Changing an antibody Fv against a YgiT-type zinc finger protein

Target, a YgiT-type zinc finger domain-containing protein from unclassified Spirochaetota: MNIKQCPLCHNEVILGTALFSAELGEGVLIVKNVPATICPVCGEKWFDHETMIKLEAVADNARSRHALIEVVAFDAA

Starting Fv: VH: EVKLLESGGGLVKPGGSLKLSCTASGIFLSLSANSWVRQIPEKRLEWVASIFQSGGIQYPDSVAGRFTISRDNVRNILYLQMSSLRSEDTALYYCARDSVLDYWGQGTLVTVSS VL: DIVMTQAAFSNPVTLGTSASISCRSTKSLLTSKGVDFLYWYLQKPGQSPQLLIYQGTNLESGVPNRFSSSGSGTDFTLRISRVEAEDVGVYYCAQTRQRPLTFGGGTKLEIK

The predicted pose of the binder on its target:
């Protein structure tokens, strides 16, 4: 998705990275440096479909290993 | 694969209440804005509610004060609590992802009739 | 509220020819940054709406490039080159320039 202005506040968006966190039942996952399109004014973020699939895969892997705390960097490749 | 599945529709009398659910899989709802959009018989699409990543909420005047959107990020479910229902609320209710509505569920039918 | 207006039907088209669907808004959708907050959706028979074009002329991922949108401000046209049987359905324009989000009434594309 290639938006140039925030659909909510109309300010220009930026390309950047975001922190993702989720509870996995027994544990917590933190994924750093997730690529995102960001509205710097209202803070809304947009992730492309491939990025969201990768986040689900990282969460599934951590869940299957019963990770208590997992902190990883996002693998854009 | 992203899937959005609405449930909780049905027949209800005017003045009644109903709570809709949208269960998401293949994505975390907390990664985007989430919306409810309804389709009035055969043609018309009408935006009903949005909840943003920040927790900010918007409604059109037609449902403000009667409908409440909420999201459970742990269970990954979007809700629409409807009250003081009217015959004009009869529609197929979709949940949709993102502020640009790039993915839609299949809808759940709400019928308001005496 | 911004009213989005579409004709209910397009002229039936022959497979492989071009179709055009018009949309008008009661207020300009163009921002000072040069973006039209205009969207196009297709609802195929028995299906949910699907996004085709966002913020003016941007083609959504997976949508064939024979779909395009032109126009700016208050007048917009969705063009479908080389119409295929799978293009049958109702096309909606929508705007996010101003709350509430509003949709056009839909234009049904028919194959002759």
């Amino acid at each position: 998705m290639n938006i140039k202005q925030c659909p909510l506040c109309h300010n220009e968006v930026i390309l950047g990275t975001a922190l993702f966190s989720a509870e996995l039942g027994e544990g917590v996952l933190i994924v750093k440096n997730v690529p995102a399109t960001i509205c710097p004014v209202c803070g809304e973020k947009w992730f492309d479909h491939e990025t969201m699939i990768k986040l689900e895969a990282v969460a599934d892997n951590a869940r299957s290993r019963h990770a208590l705390i997992e902190v990883v960097a996002f693998d854009a490749a | 694969e992203v899937k959005l599945l609405e449930s909780g529709g049905g027949l209800v009398k005017p003045g009644g209440s109903l709570k809709l659910s949208c269960t998401a899989s293949g994505i975390f709802l907390s990664l985007s804005a989430n919306s409810w959009v309804r389709q009035i018989p055969e043609k018309r699409l009408e935006w009903v509610a949005s909840i943003f990543q920040s927790g900010g909420i918007q409604y059109p005047d037609s449902v403000a004060g009667r409908f409440t959107i909420s999201r459970d990020n742990v269970r990954n479910i979007l809700y629409l609590q409807m009250s003081s229902l009217r015959s004009e609320d009869t529609a197929l209710y979709y949940c949709a992802r993102d502020s640009v509505l790039d993915y839609w569920g299949q809808g759940t039918l709400v019928t308001v009739s005496s | 509220d911004i009213v989005m207006t579409q004709a209910a039907f397009s002229n039936p088209v022959t497979l492989g020819t071009s179709a055009s669907i018009s949309c008008r808004s009661t207020k300009s959708l163009l921002t000072s940054k040069g973006v039209d907050f205009l969207y196009w959706y297709l609802q195929k028979p028995g299906q949910s709406p699907q996004l085709l074009i966002y913020q003016g002329t941007n083609l959504e991922s997976g949508v064939p490039n024979r779909f395009s949108s032109s126009g700016s401000g208050t007048d917009f046209t969705l063009r479908i080159s080389r119409v295929e049987a799978e293009d049958v359905g109702v096309y909606y324009c929508a705007q996010t320039r101003q709350r509430p989000l509003t949709f056009g009434g839909g234009t049904k594309l028919e194959i002759k």

HC and LC denote the binder's heavy and light chains, each numbered sequentially. Initially the LC lies along the target's N-terminal stretch, from Met1 to Glu12. The HC covers a hydrophobic patch around target Phe20 and Met52, and the strand from Glu44 to Trp46. All structures and effects on binding are presumably reasonable guesses from a prediction model, and none is measured. Each step is compared with the best design so far.

1. Q: What follows from asparagine in place of HC Phe28, serine in place of LC Lys33 and histidine in place of LC Arg97? A: The design is predicted to bind worse, and the changes are dropped. The original residues touch the target's Phe20 patch, Gln5 and His10, respectively. The variant cannot be placed reliably, so the responsible loss is unknown.

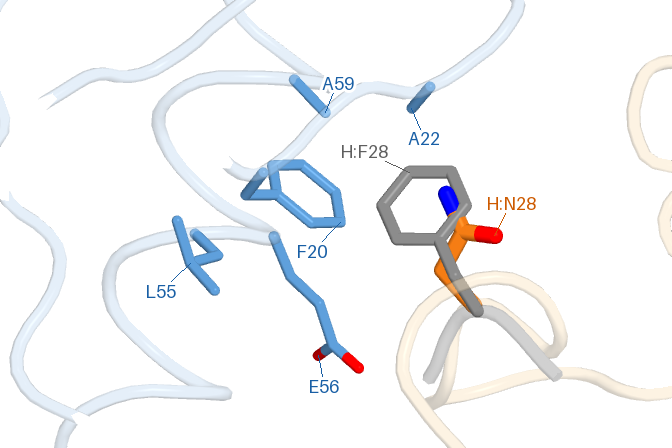
Asparagine in place of HC Phe28 near target Phe20, Ala22 and Glu56, with the old side chain gray, the new one orange and target residues blue. Only one of the repeated predictions is pictured each time, with dashes for its possible hydrogen bonds; a bond that most other predictions lack is treated as absent in the text.

2. Q: What about arginine in place of HC Leu31, with proline in place of both HC Val100 and LC Val35? A: The predicted effect is negative, and the complex becomes uncertain. Leu31 rests among target Phe20, Phe47, Met52 and Leu55, where a long charged chain may fit poorly. Proline could also distort the loops where the valines meet target Met1 and Gln5.

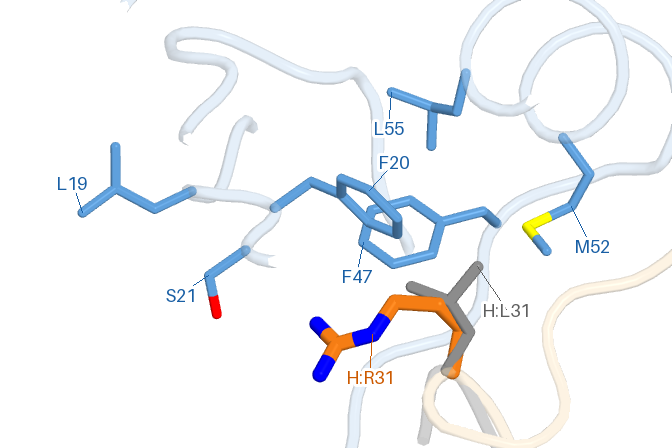
Arginine in place of HC Leu31 near target Phe20, Phe47 and Met52.

3. Q: How does the Fv fare with isoleucine in place of HC Phe28, arginine in place of LC Lys33 and phenylalanine in place of LC Gly34? A: It is less likely to bind, by the model, which finds no dependable arrangement. Isoleucine may cover the target's Phe20 patch less well. Alternatively, bulk at Gly34, which has no lasting contact, may disturb the loop that meets target Gln5.

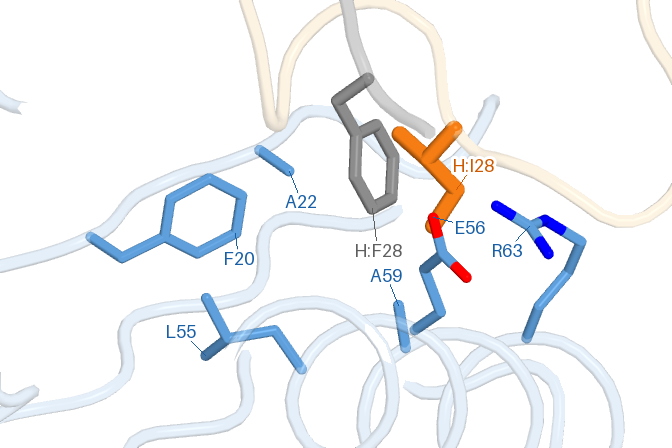
Isoleucine in place of HC Phe28 near target Phe20, Ala22 and Leu55.

4. Q: What does leucine in place of LC Tyr39 do? A: It is predicted to be deleterious, leaving the binding geometry unresolved. Tyr39 has no steady hold on the target, so contacts do not explain this. Its ring may support neighbouring loops.

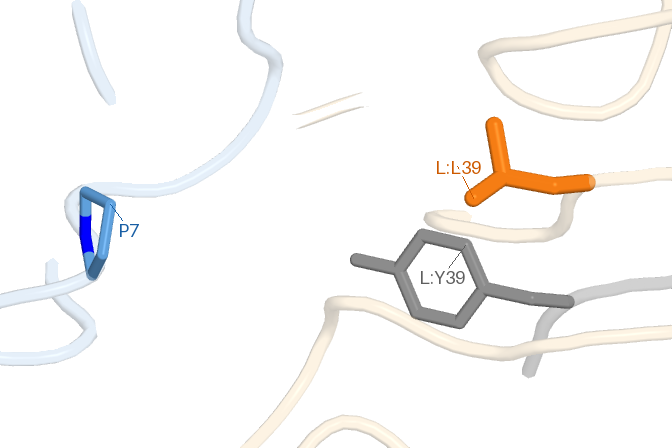
Leucine in place of LC Tyr39 near target Pro7.

5. Q: What comes of glutamine in place of HC Arg97, arginine in place of HC Asp98 and aspartate in place of LC Tyr54? A: The set is predicted to be neutral and is not kept. Position 97 lets go of target Met52, and position 54 retains only target Asn2. Hydrogen bonds to target Trp46 disappear, but Arg98 reaches target Met1 and bonds to the Phe47 backbone, perhaps compensating.

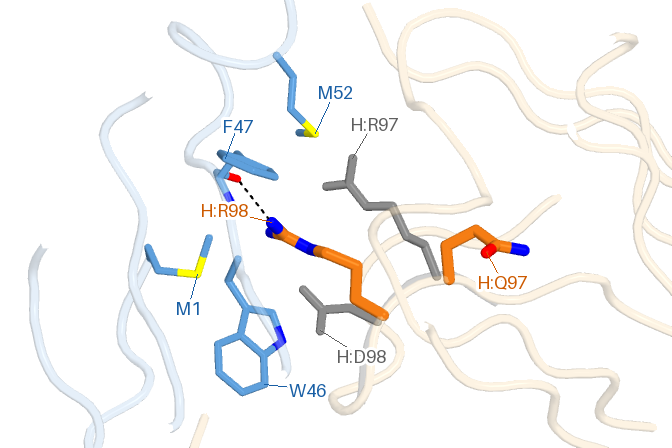
Arginine in place of HC Asp98 and glutamine in place of HC Arg97, with target Met1, Trp46, Phe47 and Met52.

6. Q: What happens with serine in place of HC Ala33, isoleucine in place of HC Phe52, histidine in place of LC Lys33 and glutamine in place of LC Asn58? A: The Fv is predicted to bind worse. Phe52 leans on target Leu8 and Glu44, and Lys33 on target Gln5 and Glu12, while the other two contribute little contact. Without a trustworthy new complex, the cause stays open.

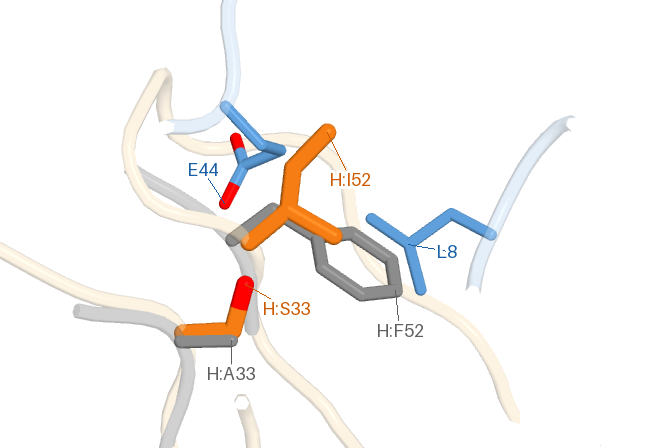
Isoleucine in place of HC Phe52 and serine in place of HC Ala33, overlaid on the earlier pose beside target Leu8 and Glu44.

7. Q: And leucine in place of HC Phe52, with isoleucine in place of LC Thr31? A: Predicted binding is about the same, so the starting design stays. Leucine still touches target Leu8 and Glu44, suggesting that a ring is unnecessary here. Isoleucine lies against target Gln5 but cannot form threonine's hydrogen bond.

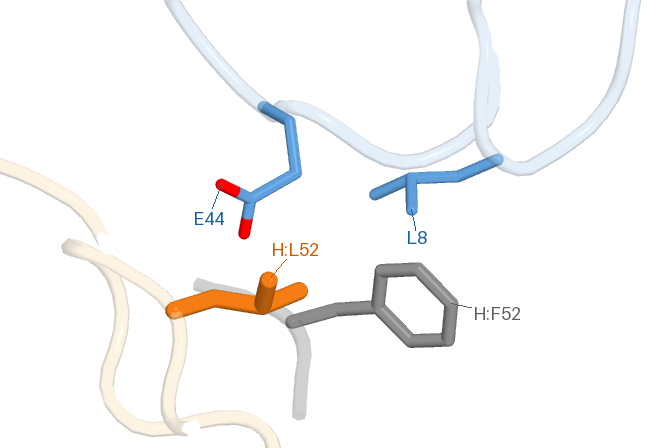
Leucine in place of HC Phe52 beside target Leu8 and Glu44.

8. Q: What is the effect of phenylalanine in place of LC Glu60, in CDR-L2? A: The design is far more likely to bind, by the model, and becomes the best design so far. Glutamate only grazes target Met1, whereas phenylalanine settles against it. A nonpolar ring probably suits methionine's greasy side chain better than a carboxylate does.

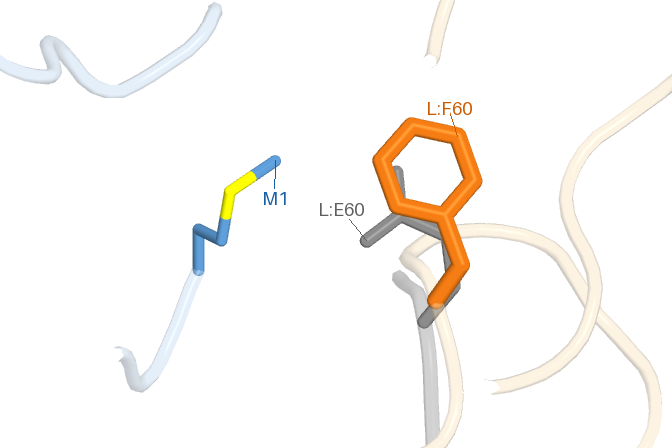
Phenylalanine in place of LC Glu60 beside target Met1.

9. Q: How do isoleucine in place of HC Ser99, asparagine in place of LC Asp36 and methionine in place of LC Arg97 perform? A: Their predicted effect is positive, and all are carried forward. Ile99 gives up serine's hydrogen bond to target Trp46 but offers target Pro7 and Leu8 a more hydrophobic partner, a plausible benefit. Met97 keeps the packing and backbone bond to target His10, losing arginine's side-chain bond. Asn36 stays off the target, and no change is tested separately.

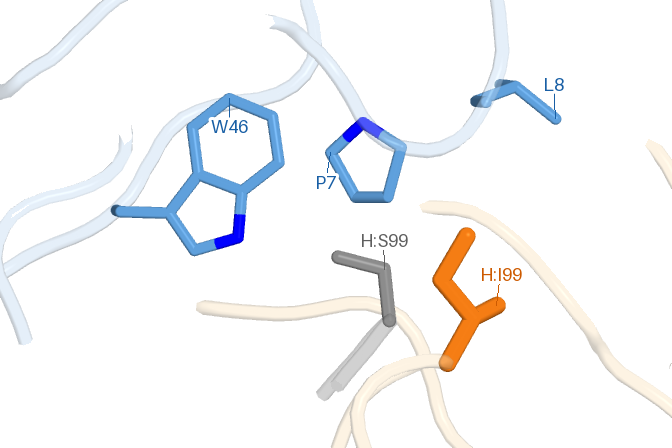
Isoleucine in place of HC Ser99 near target Pro7, Leu8 and Trp46.

10. Q: What does phenylalanine in place of HC Asp98, in CDR-H3, bring? A: The design is predicted to bind far worse. The ring touches target Met1, Ile3 and Trp46, but aspartate's hydrogen bond to Trp46 is gone. Since arginine is tolerated in step 5, this position may need a polar side chain rather than aspartate specifically.

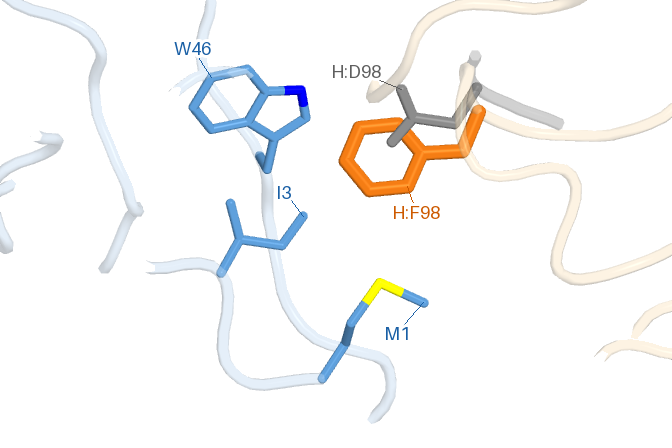
Phenylalanine in place of HC Asp98 among target Met1, Ile3 and Trp46.

11. Q: What about serine in place of both HC Ala33 and LC Thr31? A: The pair is predicted to be beneficial and is kept. LC Ser31 preserves the hydrogen bond to target Gln5 with less bulk, while HC Ser33, like alanine, only brushes target Glu44. LC Thr96 regains a backbone bond to target His10 lost in step 9. The loop may sit better, though neither serine can be credited alone.

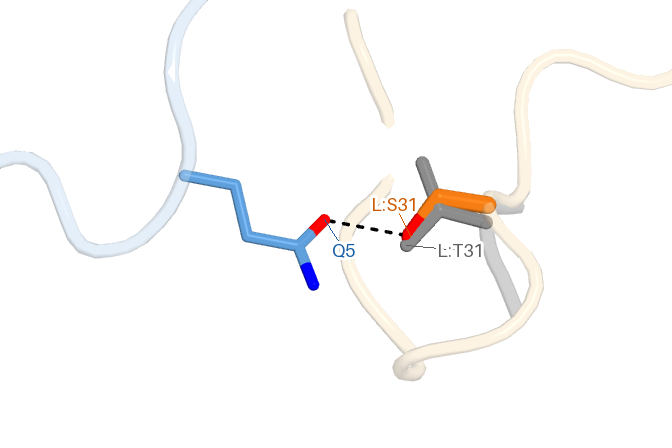
Serine in place of LC Thr31 beside target Gln5.

12. Q: What results from aspartate in place of LC Thr57 and glutamate in place of LC Asn58? A: The predicted effect is neutral, and neither is kept. Both positions go from no stable contact to salt bridges with target Lys4. Exposed charges are already well solvated, which may explain why pairing them yields so little.

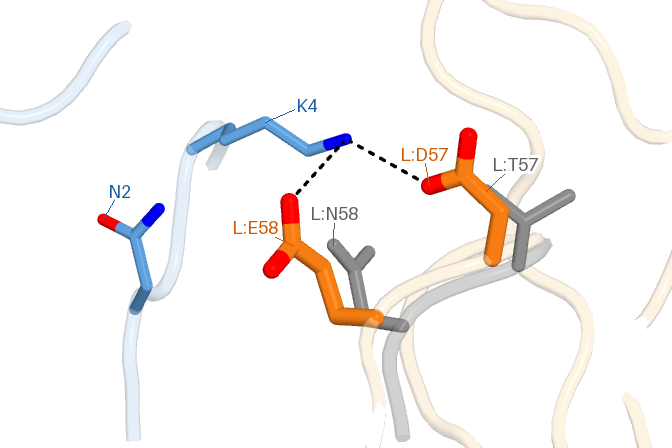
Glutamate in place of LC Asn58 and aspartate in place of LC Thr57, near target Asn2 and Lys4.

13. Q: And aspartate in place of LC Thr57 alone? A: Again the model sees no real difference in binding. Like threonine, aspartate makes no persistent contact, so its bridge to target Lys4 seems to depend on the neighbouring glutamate.

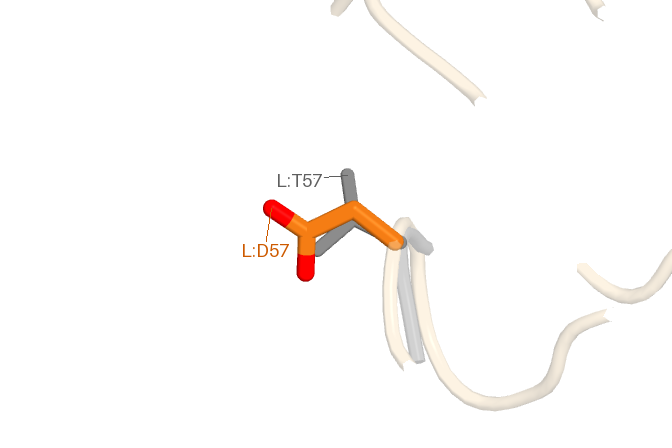
Aspartate in place of LC Thr57, with no target residue close enough to draw.

14. Q: How does threonine in place of HC Phe28, in CDR-H1, fare? A: The Fv is far less likely to bind, by the model. Threonine hydrogen-bonds to target Glu56, but the ring's packing on target Phe20, Ala22, Glu56 and Ala59 vanishes, as does HC Ile27's backbone bond to Glu56. In this loop as it stands, the new bonding apparently cannot repay the uncovered surface.

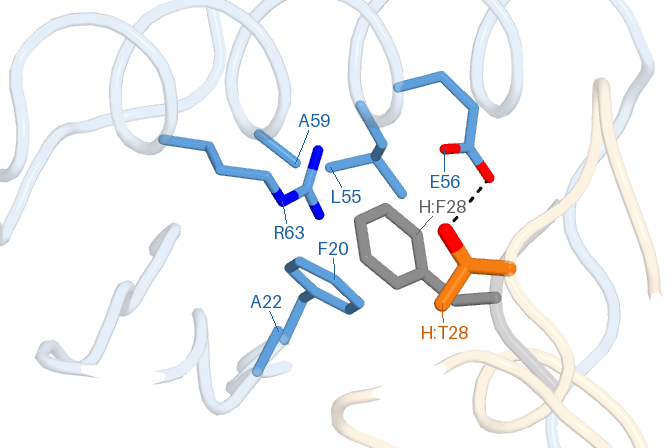
Threonine in place of HC Phe28 near target Phe20, Ala22, Glu56 and Ala59.

15. Q: What follows from leucine in place of HC Ser33, asparagine in place of HC Ser54, tyrosine in place of LC Phe37 and tryptophan in place of LC Thr96? A: The predicted effect is strongly negative, with no credible placement of the Fv. The serines skim target Glu44, Phe37 lies over target Gln5, Cys6, Pro7 and His10, and Thr96 bonds to His10. Every replacement is larger, so crowding is plausible.

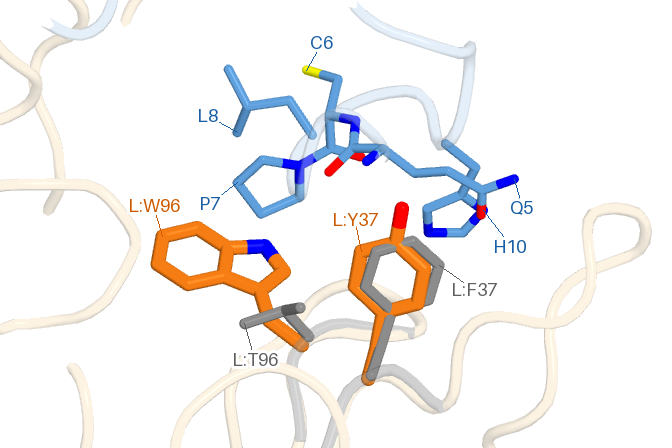
Tyrosine in place of LC Phe37 and tryptophan in place of LC Thr96, overlaid on the earlier pose near target Gln5, Pro7 and His10.

16. Q: What happens with methionine in place of HC Gly26, asparagine in place of HC Ile99 and phenylalanine in place of LC Tyr54? A: The design is predicted to bind much worse. Met26 reaches target Ile53, but HC Ile27 loses its backbone bond to target Glu56. Asn99 bonds to target Trp46 while putting a polar group against Pro7 and Leu8. Phe54 keeps tyrosine's packing without its bond to the target Asn2 backbone. That bond also goes in neutral step 5, so the HC changes may matter more.

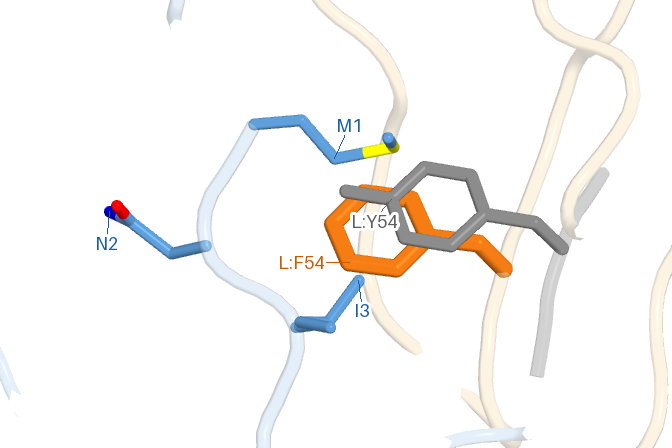
Phenylalanine in place of LC Tyr54 beside target Met1, Asn2 and Ile3.

17. Q: What comes of threonine in place of HC Phe28, asparagine in place of HC Leu31, phenylalanine in place of HC Leu101 and glutamate in place of LC Asn58? A: This design is predicted to bind better and becomes the best design so far. Thr28 bonds to target Glu56 and, unlike in step 14, retains packing on Phe20 and Ala22. Asn31 leaves target Phe47 and Leu55, still touches Phe20, and hydrogen-bonds to Lys45 and the Ser21 backbone. Glu58 bridges to target Lys4, while position 101 remains out of contact. Asn31 may reseat the loop to suit threonine, but that pairing is not isolated.

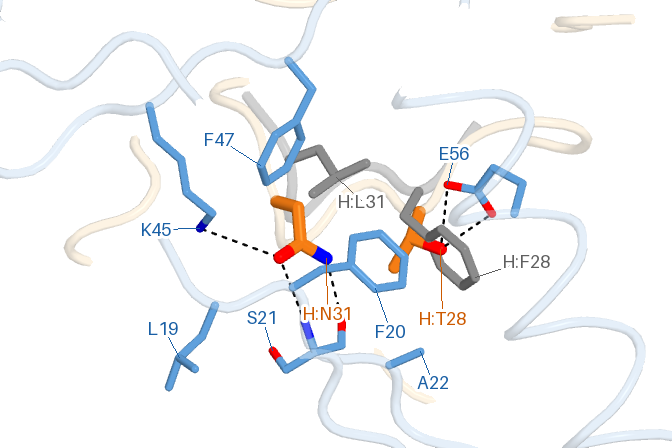
Threonine in place of HC Phe28 and asparagine in place of HC Leu31, near target Phe20, Ser21, Lys45 and Glu56.

18. Q: What about threonine in place of HC Phe52, valine in place of LC Leu29 and asparagine in place of LC Thr96? A: They are predicted to be neutral and are not kept. Thr52 still touches target Leu8, and position 29 stays clear of the target. Asn96 adds a bond to the target Pro7 backbone, but LC Phe37 slips off Pro7 and LC Met97 loses its backbone bond to target His10. Gains and losses may cancel.

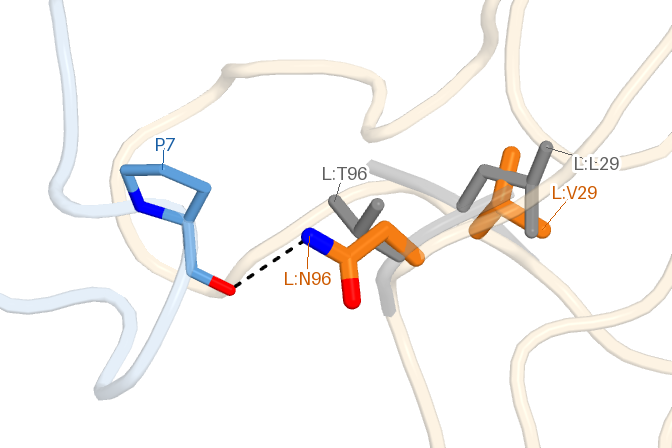
Asparagine in place of LC Thr96 and valine in place of LC Leu29, near target Pro7.

The best design overall comes from step 17 and includes the changes of steps 8, 9 and 11. It is predicted to bind far better than the start, with a confidently modelled interface.

Final Fv: VH: EVKLLESGGGLVKPGGSLKLSCTASGITLSNSSNSWVRQIPEKRLEWVASIFQSGGIQYPDSVAGRFTISRDNVRNILYLQMSSLRSEDTALYYCARDIVFDYWGQGTLVTVSS VL: DIVMTQAAFSNPVTLGTSASISCRSTKSLLSSKGVNFLYWYLQKPGQSPQLLIYQGTELFSGVPNRFSSSGSGTDFTLRISRVEAEDVGVYYCAQTMQRPLTFGGGTKLEIK

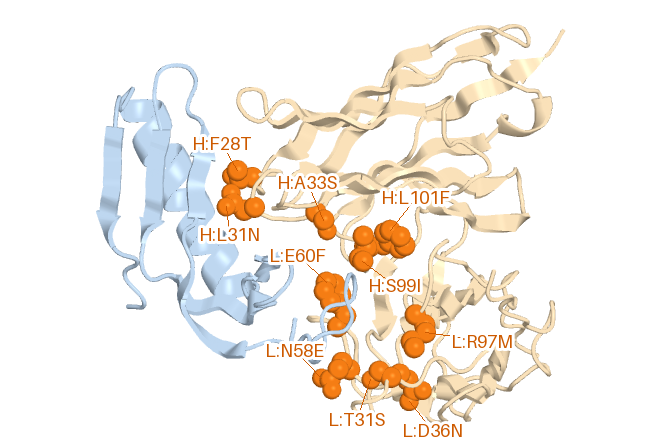
The final complex, with the target pale blue, the binder pale orange and side chains that differ from the start as orange spheres.

The predictions favor nonpolar partners for the target's N-terminal stretch: most clearly an aromatic ring at LC 60 against Met1, and probably isoleucine at HC 99 against Pro7 and Leu8. LC Tyr54, Gln55 and Phe37 line the same stretch, a small hydroxyl at LC 31 suits target Gln5, and the backbone at LC 96 and 97 holds target His10. HC Gln53 bonds to target Glu44 and Lys45, and a polar residue is favored at HC 98, near target Trp46. The Phe20 patch accepts phenylalanine and leucine at HC 28 and 31, or threonine and asparagine within the step 17 combination. HC 52 can tolerate smaller side chains, and salt bridges to target Lys4 offer little by themselves.

The predictions argue against phenylalanine at HC 98, threonine at HC 28 without accompanying changes, leucine at LC 39, and enlarging several residues at once around target Glu44 and His10.